# Side-chain requirements for a nanobody against MJ1624

This site on MJ1624, a UPF0292 protein from Methanocaldococcus jannaschii, mixes nonpolar side chains with both acidic and basic ones. A binder has to cover the nonpolar surface while leaving the charged groups either paired or exposed to water. The binder here is a 121-residue nanobody. Every structure is modeled, and every verdict on binding is a prediction from those models rather than a measurement.

Target sequence: MRRDEYFEKLLEVIEELKIEAEEKPIIVEGKRDVESLEKLGVEGTFIIIAKTPIYLIADELVRKRVKEVILLTDFDRRGRMLAKAIIEEFRHRGIKVNTKIRHEIFIYTNSGIRDIESLFSYVNKRLF

Starting nanobody: EVQLVESGGGVVQPGGSLRLSCAASGFTVRLRLMSWVRQAPGKGPEWVSSIWGANGRILYADSVKGRFTISRDNSKNTLYLQMNSLRPEDTALYYCARDNLGINPEDFDYSSQGTLVTVSS

The predicted pose of the binder on its target:
């Protein structure tokens, strides 16, 4: 698989993320993940999960009538365990957890980043 | 630079109306969860109303439902709160905030300084 082809698909996924974020909040682990996404031009409502218990976030999402969120936790073991916990808790509340974009980022970076915090640097290094 | 600048506060009699405005710069109001919050003297912050998403989903606190109307003008990047049928208990410092779906006030990542609304005879 050629690196050029994967990079083009990564840019398409980032554009899809921008569109999806217009109506769906984005779950990230920390402020540096938000900074990385904002530098890529992603605007939206960001939920920083690391500072708030998952069940309290779910309560607020239900109160705000949120039906779907975009999950962008880190790709390491801790981030995958956190993703599993979020999916389970939100399922009980009828909140859909969109994991497609996270998976596509992992694929089209060739597993070359461990976290969303690194995504801007990854993209920027390859544009110029 | 993110900025939120509110206006429209003042003194009004019970049953009166006021309209608050909140002009935003440095980000797109349509793309963010935006909230009005109030703080009465000697009390903690109280969430009033929110609008968010491209479809403009709106929520109100029970205490203001039917009396207050949140809106936005995306072409002016501005949030509004129309307050009708005002009561003395609506007296508070009102501010707008970019809301992170947090449980407490420090979870608003940017907020305006606030405009005082006083409802008294």
């Amino acid at each position: 698989m050629r690196r050029d082809e994967y990079f083009e698909k990564l840019l398409e996924v980032i554009e899809e993320l921008k569109i999806e974020a217009e109506e769906k909040p984005i779950i990230v682990e920390g402020k540096r993940d938000v900074e990385s996404l904002e530098k890529l031009g992603v605007e939206g409502t960001f939920i920083i999960i690391a500072k708030t218990p998952i069940y309290l976030i779910a309560d607020e999402l239900v109160r705000k009538r949120v039906k779907e969120v975009i999950l962008l936790t880190d790709f390491d073991r801790r981030g995958r365990m956190l993703a599993k916990a979020i999916i389970e808790e939100f399922r009980h509340r009828g909140i859909k957890v969109n994991t497609k974009i996270r998976h596509e980022i992992f694929i089209y970076t060739n597993s070359g980043i461990r976290d969303i915090e690194s995504l801007f640097s990854y993209v920027n290094k390859r544009l110029f | 630079e993110v900025q939120l600048v509110e206006s429209g506060g003042g003194v009004v009699q019970p049953g009166g109306s006021l309209r608050l405005s909140c002009a935003a710069s440095g980000f797109t109001v349509r793309l963010r969860l935006m909230s009005w919050v109030r703080q009465a003297p000697g009390k903690g912050p109280e969430w009033v109303s929110s609008i968010w998403g491209a479809n403009g989903r709106i929520l109100y606190a029970d205490s203001v439902k039917g009396r207050f109307t949140i809106s936005r003008d995306n072409s002016k990047n501005t949030l509004y709160l129309q307050m009708n049928s005002l009561r003395p208990e609506d007296t508070a410092l009102y501010y707008c905030a970019r809301d992170n779906l947090g449980i407490n006030p420090e979870d608003f990542d940017y907020s305006s300084q606030g405009t005082l609304v006083t409802v008294s005879s």

Numbering runs sequentially along each chain, without an antibody scheme. In the starting model, binder Arg30, Arg32 and Asp99 form salt bridges with target Glu22, Glu38 and Lys64, respectively. Binder Leu101 rests against target Pro25, Thr45, Ile47, Glu60 and Lys64, and binder Trp52 against target Pro25 and Val66. Each candidate is made by substitution in the current lead, initially this nanobody, and compared with it.

## 1. Thr28Arg/Trp52Ile/Gly102Tyr

With Thr28Arg/Trp52Ile/Gly102Tyr, predicted affinity is greatly diminished. In the current lead, Thr28 hydrogen-bonds to target Glu43, Trp52 covers nonpolar surface, and Gly102 grazes target Glu60. The candidate yields no reliable binding geometry. Losing the indole ring or crowding the glycine position could be responsible, but the effects cannot be separated.

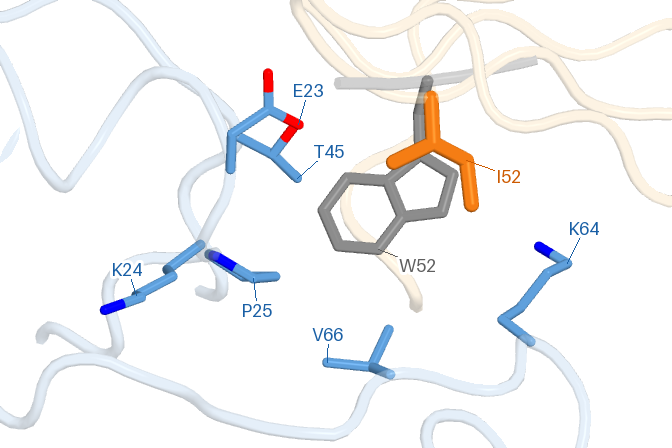
Trp52Ile near target Pro25, Thr45 and Val66, with the old side chain gray, the new one orange and target residues blue. Dashes in these pictures mark polar contacts in a single prediction; a bond that most other predictions lack is treated as absent in the text.

## 2. Leu31Arg/Ile103Phe

Leu31Arg/Ile103Phe is predicted to impair binding severely. Binder Leu31 originally lies against target Glu22 and Glu43, and Ile103 against target Leu56. Arginine seems suited to the acids and phenylalanine to the leucine, yet the modeled complex is too uncertain to show what either does.

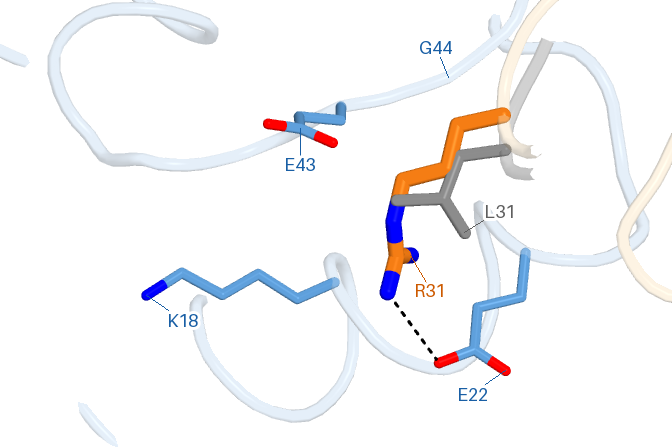
Leu31Arg beside target Lys18, Glu22 and Glu43.

## 3. Arg32Tyr/Asn100Ile/Leu101His

Judged against the current lead, Arg32Tyr/Asn100Ile/Leu101His has a looser predicted hold. Its new contacts cannot be assigned reliably. Tyrosine cannot reproduce the Arg32 salt bridge to target Glu38, and histidine brings polarity where Leu101 meets target Pro25 and Ile47. Both are plausible costs, although replacing Asn100, which only brushes target Phe46 and Ile47, may also matter.

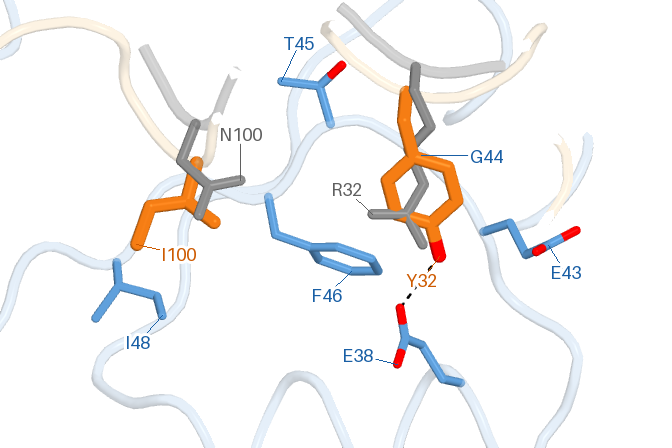
Arg32Tyr and Asn100Ile with target Glu38, Gly44 and Phe46.

## 4. Ala54Ser

The binder with Ala54Ser is predicted to be comparable to the current lead and is not adopted. Alanine hydrogen-bonds to target Glu22 and Glu23 through its backbone. Serine keeps the backbone bond to Glu23 and reaches both glutamates with its hydroxyl. Elsewhere, binder Leu59 loses contact with target Arg65, so gains and losses may cancel.

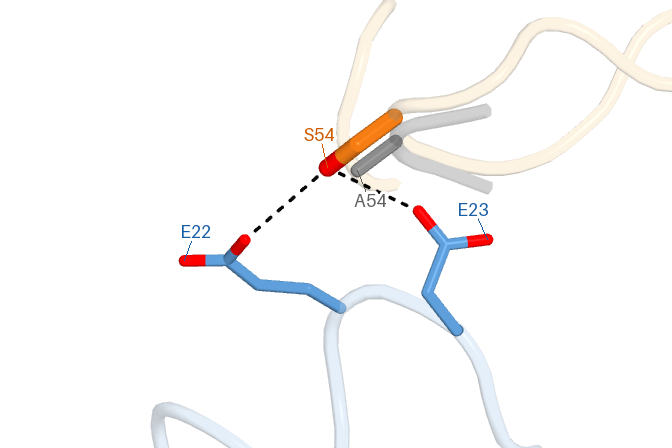
Ala54Ser beside target Glu22 and Glu23.

## 5. Leu33Phe/Gly102Ser/Ile103Val

The predicted affinity of Leu33Phe/Gly102Ser/Ile103Val rises far above that of the current lead, and all three substitutions are carried forward. Phe33 keeps the backbone hydrogen bond to target Thr45 and adds packing against Thr45 and Lys64. Ser102, like glycine, scarcely reaches target Glu60, while Val103 preserves the contact with target Leu56. Binder Arg57 also gains a salt bridge to target Glu23, and Leu101 reaches target Leu61, although binder Lys65 approaches the like-charged target Arg65. This comparison alone cannot apportion the gain.

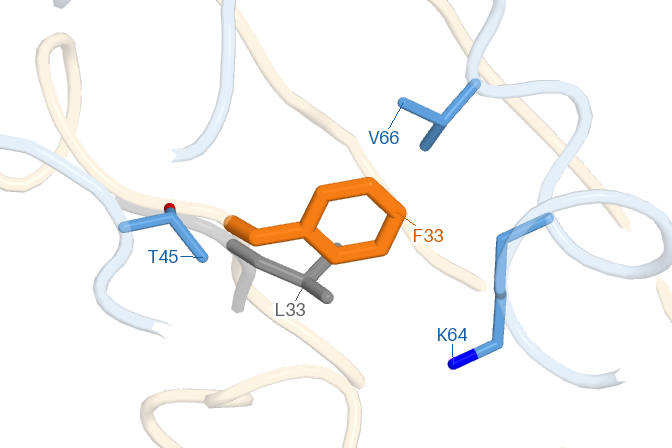
Leu33Phe among target Thr45, Lys64 and Val66.

## 6. Asn100Ala

Asn100Ala leaves predicted affinity sharply diminished versus the current lead. Both side chains merely skim the target strand from Thr45 to Ile47, so direct contacts do not explain the result. Binder Arg57 loses its salt bridge to target Glu23, and binder Asp99 comes close to the like-charged target Glu60. Asparagine may therefore help set the conformation of its loop.

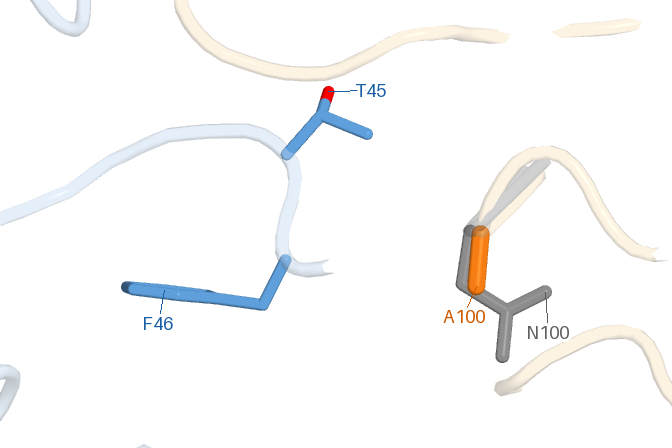
Asn100Ala next to target Thr45 and Phe46.

## 7. Leu101Met

Leu101Met brings a slight predicted impairment. Methionine retains leucine's contacts with target Thr45, Ile47, Leu61 and Lys64 but loses Pro25, and binder Asp99 again nears target Glu60. The patch appears to tolerate another nonpolar side chain, with branched leucine fitting somewhat better.

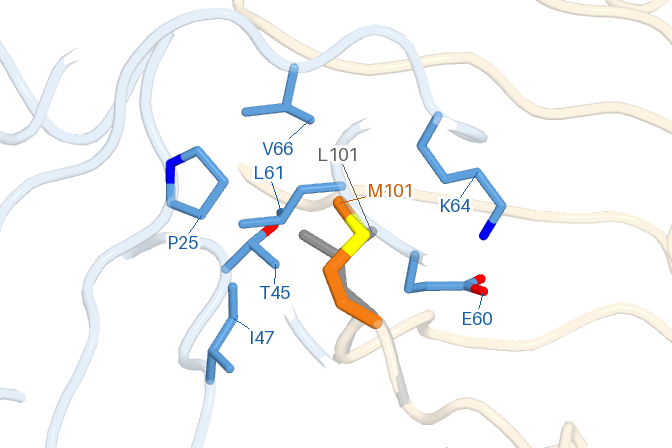
Leu101Met among target Pro25, Thr45, Ile47, Leu61 and Lys64.

## 8. Trp52Glu/Gly53Asn/Asn100Met

Relative to the current lead, the modeled hold of Trp52Glu/Gly53Asn/Asn100Met is looser. Two marginal positions gain contacts: Asn53 hydrogen-bonds to target Ala21 and Thr45, and Met100 lies against target Phe46 and Ile48. However, Glu52 gives up tryptophan's packing against target Glu23 and Val66, and binder Ala54, Asn55 and Arg57 lose their polar links to Glu23. An acid placed near that glutamate may unsettle the loop, though its effect is not isolated.

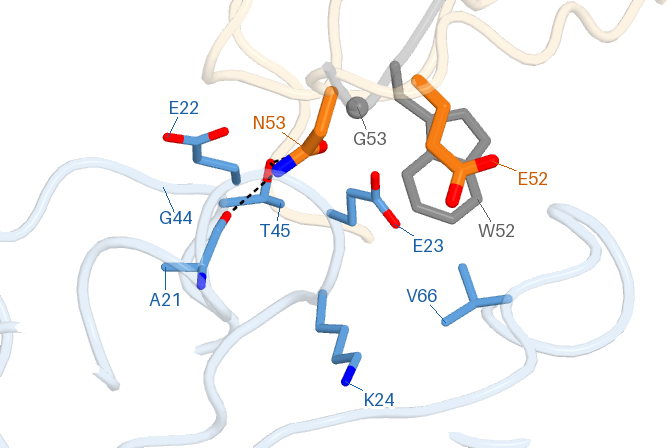
Gly53Asn and Trp52Glu with target Ala21, Glu23, Thr45 and Val66.

## 9. Ser35Glu/Asn55Tyr

The nanobody with Ser35Glu/Asn55Tyr is predicted to be a much weaker binder. Glu35 turns a marginal contact with target Lys64 into a salt bridge, and Tyr55 retains asparagine's contacts with target Glu23. Meanwhile, binder Arg32 loses its bridge to target Glu38, and Phe33 loses both its backbone bond to target Thr45 and its packing against Lys64. The new charge pair apparently cannot offset this rearrangement.

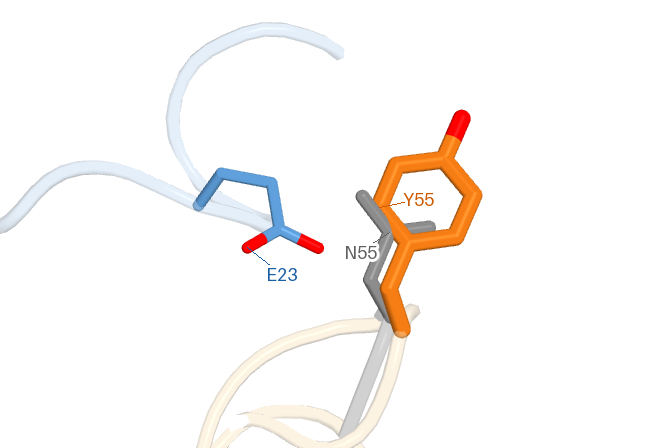
Asn55Tyr beside target Glu23.

## 10. Gly53Asp/Asn100Thr/Val103Leu

The computed affinity of Gly53Asp/Asn100Thr/Val103Leu sinks below that of the current lead. Leu103 still meets target Leu56, and Thr100 remains peripheral. Asp53 presses against target Glu23, which glycine hardly reaches, and the backbone bonds from binder Ala54 and Asn55 to the target's Glu22–Glu23 segment disappear. Repulsion between acids is one possible cause, and removal of Asn100 another.

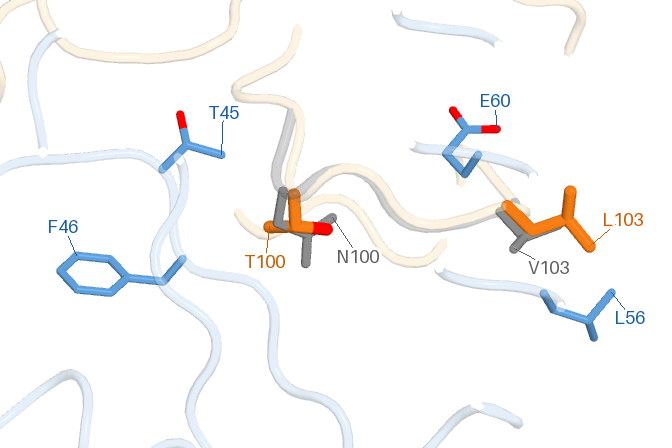
Val103Leu and Asn100Thr with target Thr45, Phe46 and Leu56.

## 11. Arg32Ser/Ala54His

With Arg32Ser/Ala54His, predicted affinity is diminished. Ser32 only grazes target Thr45, giving up arginine's salt bridge to Glu38 and hydrogen bond to the Gly44 backbone. His54 lies against target Glu23 and keeps the backbone bond to it, but loses the one to Glu22. Either set of losses could account for the decline.

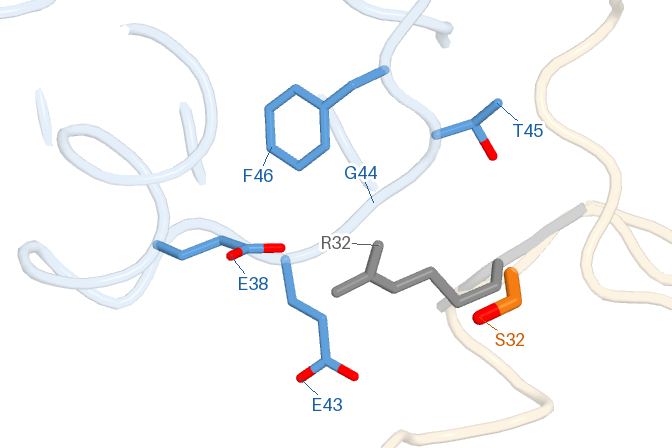
Arg32Ser near target Glu38, Gly44 and Thr45.

## 12. Leu31Tyr/Trp52Val/Asn100Leu

Leu31Tyr/Trp52Val/Asn100Leu is expected to impair binding greatly. The substitutions replace the leucine against target Glu22 and Glu43, shrink the side chain covering target Glu23 and Val66, and remove the asparagine found sensitive in candidate 6. No dependable placement on the target emerges, so the cause remains open.

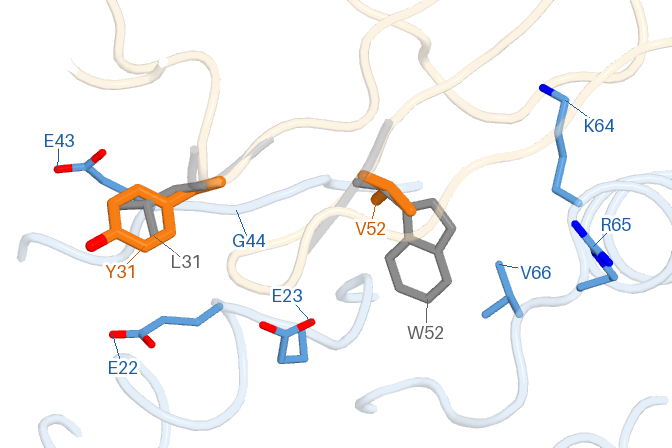
Leu31Tyr and Trp52Val with target Glu22, Glu23, Glu43 and Val66.

## 13. Leu31Arg/Trp52Tyr/Arg57Gln

Against the current lead, Leu31Arg/Trp52Tyr/Arg57Gln has a slightly looser predicted hold. Arg31 preserves leucine's packing and adds salt bridges to target Glu22 and Glu43. Tyr52 makes only glancing contact where tryptophan covers target Glu23 and Val66, and Gln57 loses the bridge to Glu23. These changes may nearly balance. Arginine can evidently be accommodated at position 31 in this setting, which cautions against blaming it alone for candidate 2.

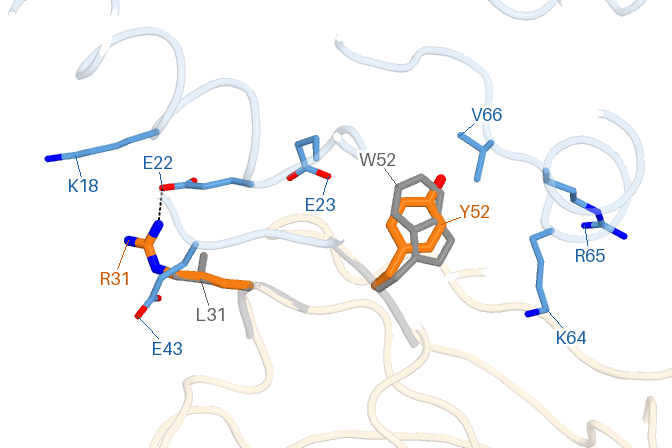
Leu31Arg and Trp52Tyr with target Glu22, Glu23, Glu43 and Val66.

## 14. Leu59Asp

The binder with Leu59Asp is predicted to be far weaker than the current lead. Leucine rests against target Lys64 and Arg65, whereas aspartate forms a salt bridge with Arg65 and loses Lys64. Both basic residues have long hydrocarbon stems, and covering them is probably worth more here than a charge pair that requires stripping water from a carboxylate.

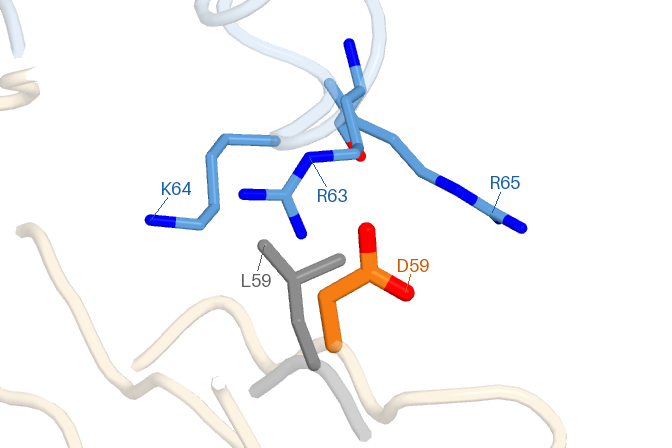
Leu59Asp beside target Arg63, Lys64 and Arg65.

## 15. Phe33Leu

The predicted affinity of the Phe33Leu reversion stays about level with that of the current lead, which keeps Phe33. Leucine retains the backbone bond to target Thr45 without the ring's packing against Thr45 and Lys64. That packing thus appears dispensable, pointing to Gly102Ser, Ile103Val or both as the main source of the gain in candidate 5. Their direct contacts do not explain why.

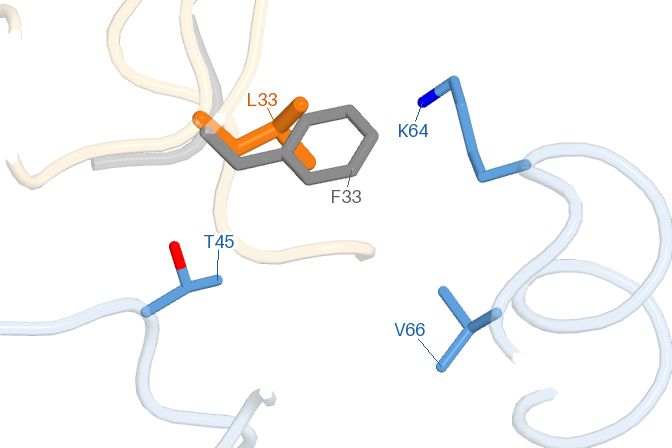
Phe33Leu among target Thr45, Lys64 and Val66.

## 16. Asn55Gly/Ile58Thr

With Asn55Gly/Ile58Thr, predicted affinity is slightly improved, and this candidate becomes the current lead. Gly55 gives up asparagine's packing and backbone bond with target Glu23, while position 58 has no persistent target contact before or after. The contacts do not account for the gain. Glycine may ease a loop turn, or threonine may better suit its surroundings.

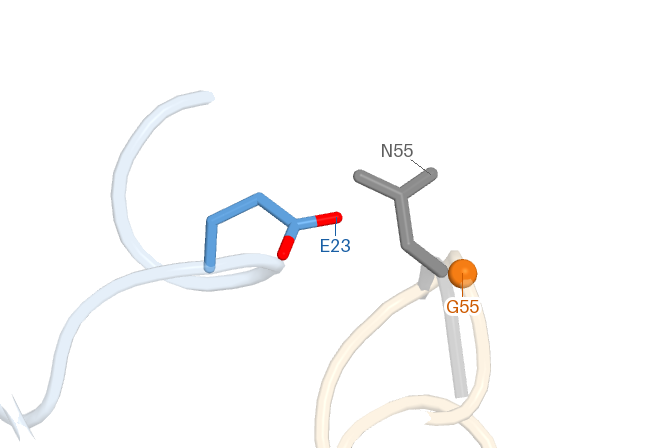
Asn55Gly beside target Glu23.

## 17. Ala54Ser

Ala54Ser gives a slight predicted improvement and is carried forward. In the current lead, Ala54 bonds only to target Glu23, through its backbone. Serine keeps that bond and adds one from its hydroxyl, while binder Arg32 gains packing against target Glu43. The same substitution is neutral in candidate 4, so its value seems to depend on context, perhaps because position 55 no longer engages Glu23.

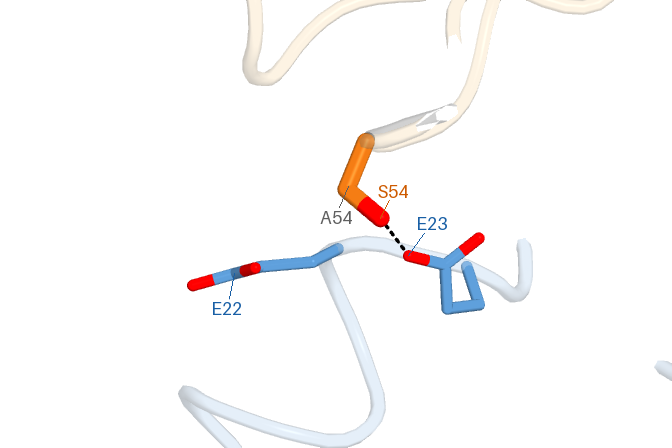
Ala54Ser with target Glu22 and Glu23.

## 18. Trp52Lys

Judged against the current lead, the modeled hold of Trp52Lys is looser. Lysine trades packing against target Glu23 and Val66 for hydrogen bonds to the backbone of target Lys64 and Arg65. Binder Thr28 and Arg32 each also lose a contact with target Glu43. A flexible, charged chain appears to be a poor replacement for the broad indole surface.

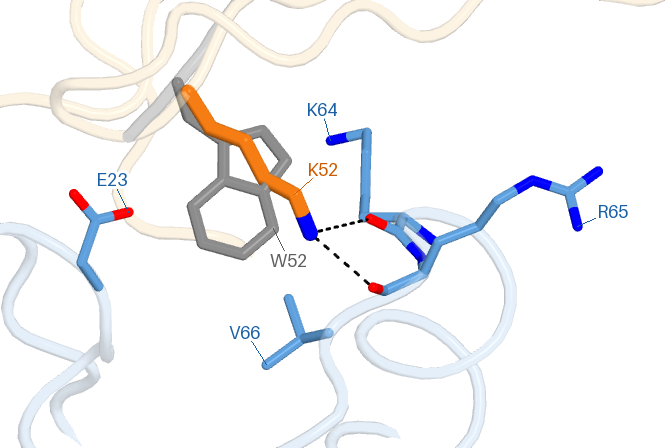
Trp52Lys among target Glu23, Lys64, Arg65 and Val66.

## Final design and requirements of the site

The best design is candidate 17, which carries Leu33Phe/Ala54Ser/Asn55Gly/Ile58Thr/Gly102Ser/Ile103Val. It is predicted to bind far better than the starting nanobody, and its interface is modeled with confidence.

Final nanobody: EVQLVESGGGVVQPGGSLRLSCAASGFTVRLRFMSWVRQAPGKGPEWVSSIWGSGGRTLYADSVKGRFTISRDNSKNTLYLQMNSLRPEDTALYYCARDNLSVNPEDFDYSSQGTLVTVSS

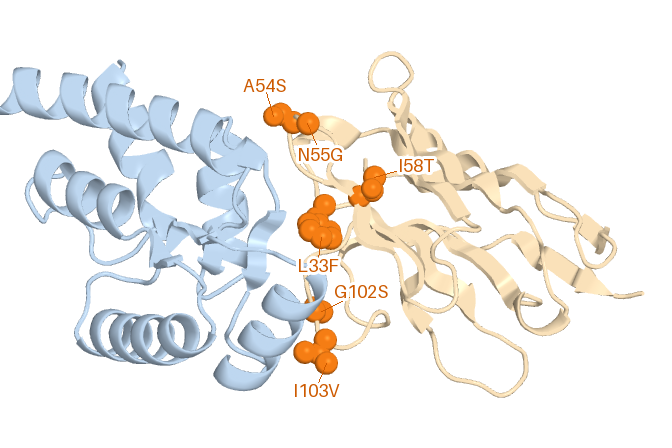
The final complex, with the target pale blue, the binder pale orange and side chains that differ from the start as orange spheres.

The predictions favor nonpolar packing supported by specific charge pairs. Binder Leu101 covers the target patch around Pro25, Ile47 and Leu61, Trp52 covers target Glu23 and Val66, and Leu59 lies along target Lys64 and Arg65. Binder Arg30 pairs with target Glu22, Arg32 with target Glu38 and Glu43, and Asp99 with target Lys64, although no single substitution tests these bridges.

Around these contacts, the models favor asparagine at binder position 100, serine and valine together at 102 and 103, and, modestly, serine at 54 alongside Gly55 and Thr58. Position 33 bonds to target Thr45 through its backbone and accepts leucine or phenylalanine.

The predictions argue against replacing Trp52 or Asn100 and against aspartate at 59. Acids at 35, 52 and 53 are also suspect, though they appear only in combinations. At this site, a new salt bridge or hydrogen bond is not expected to help when it costs established packing.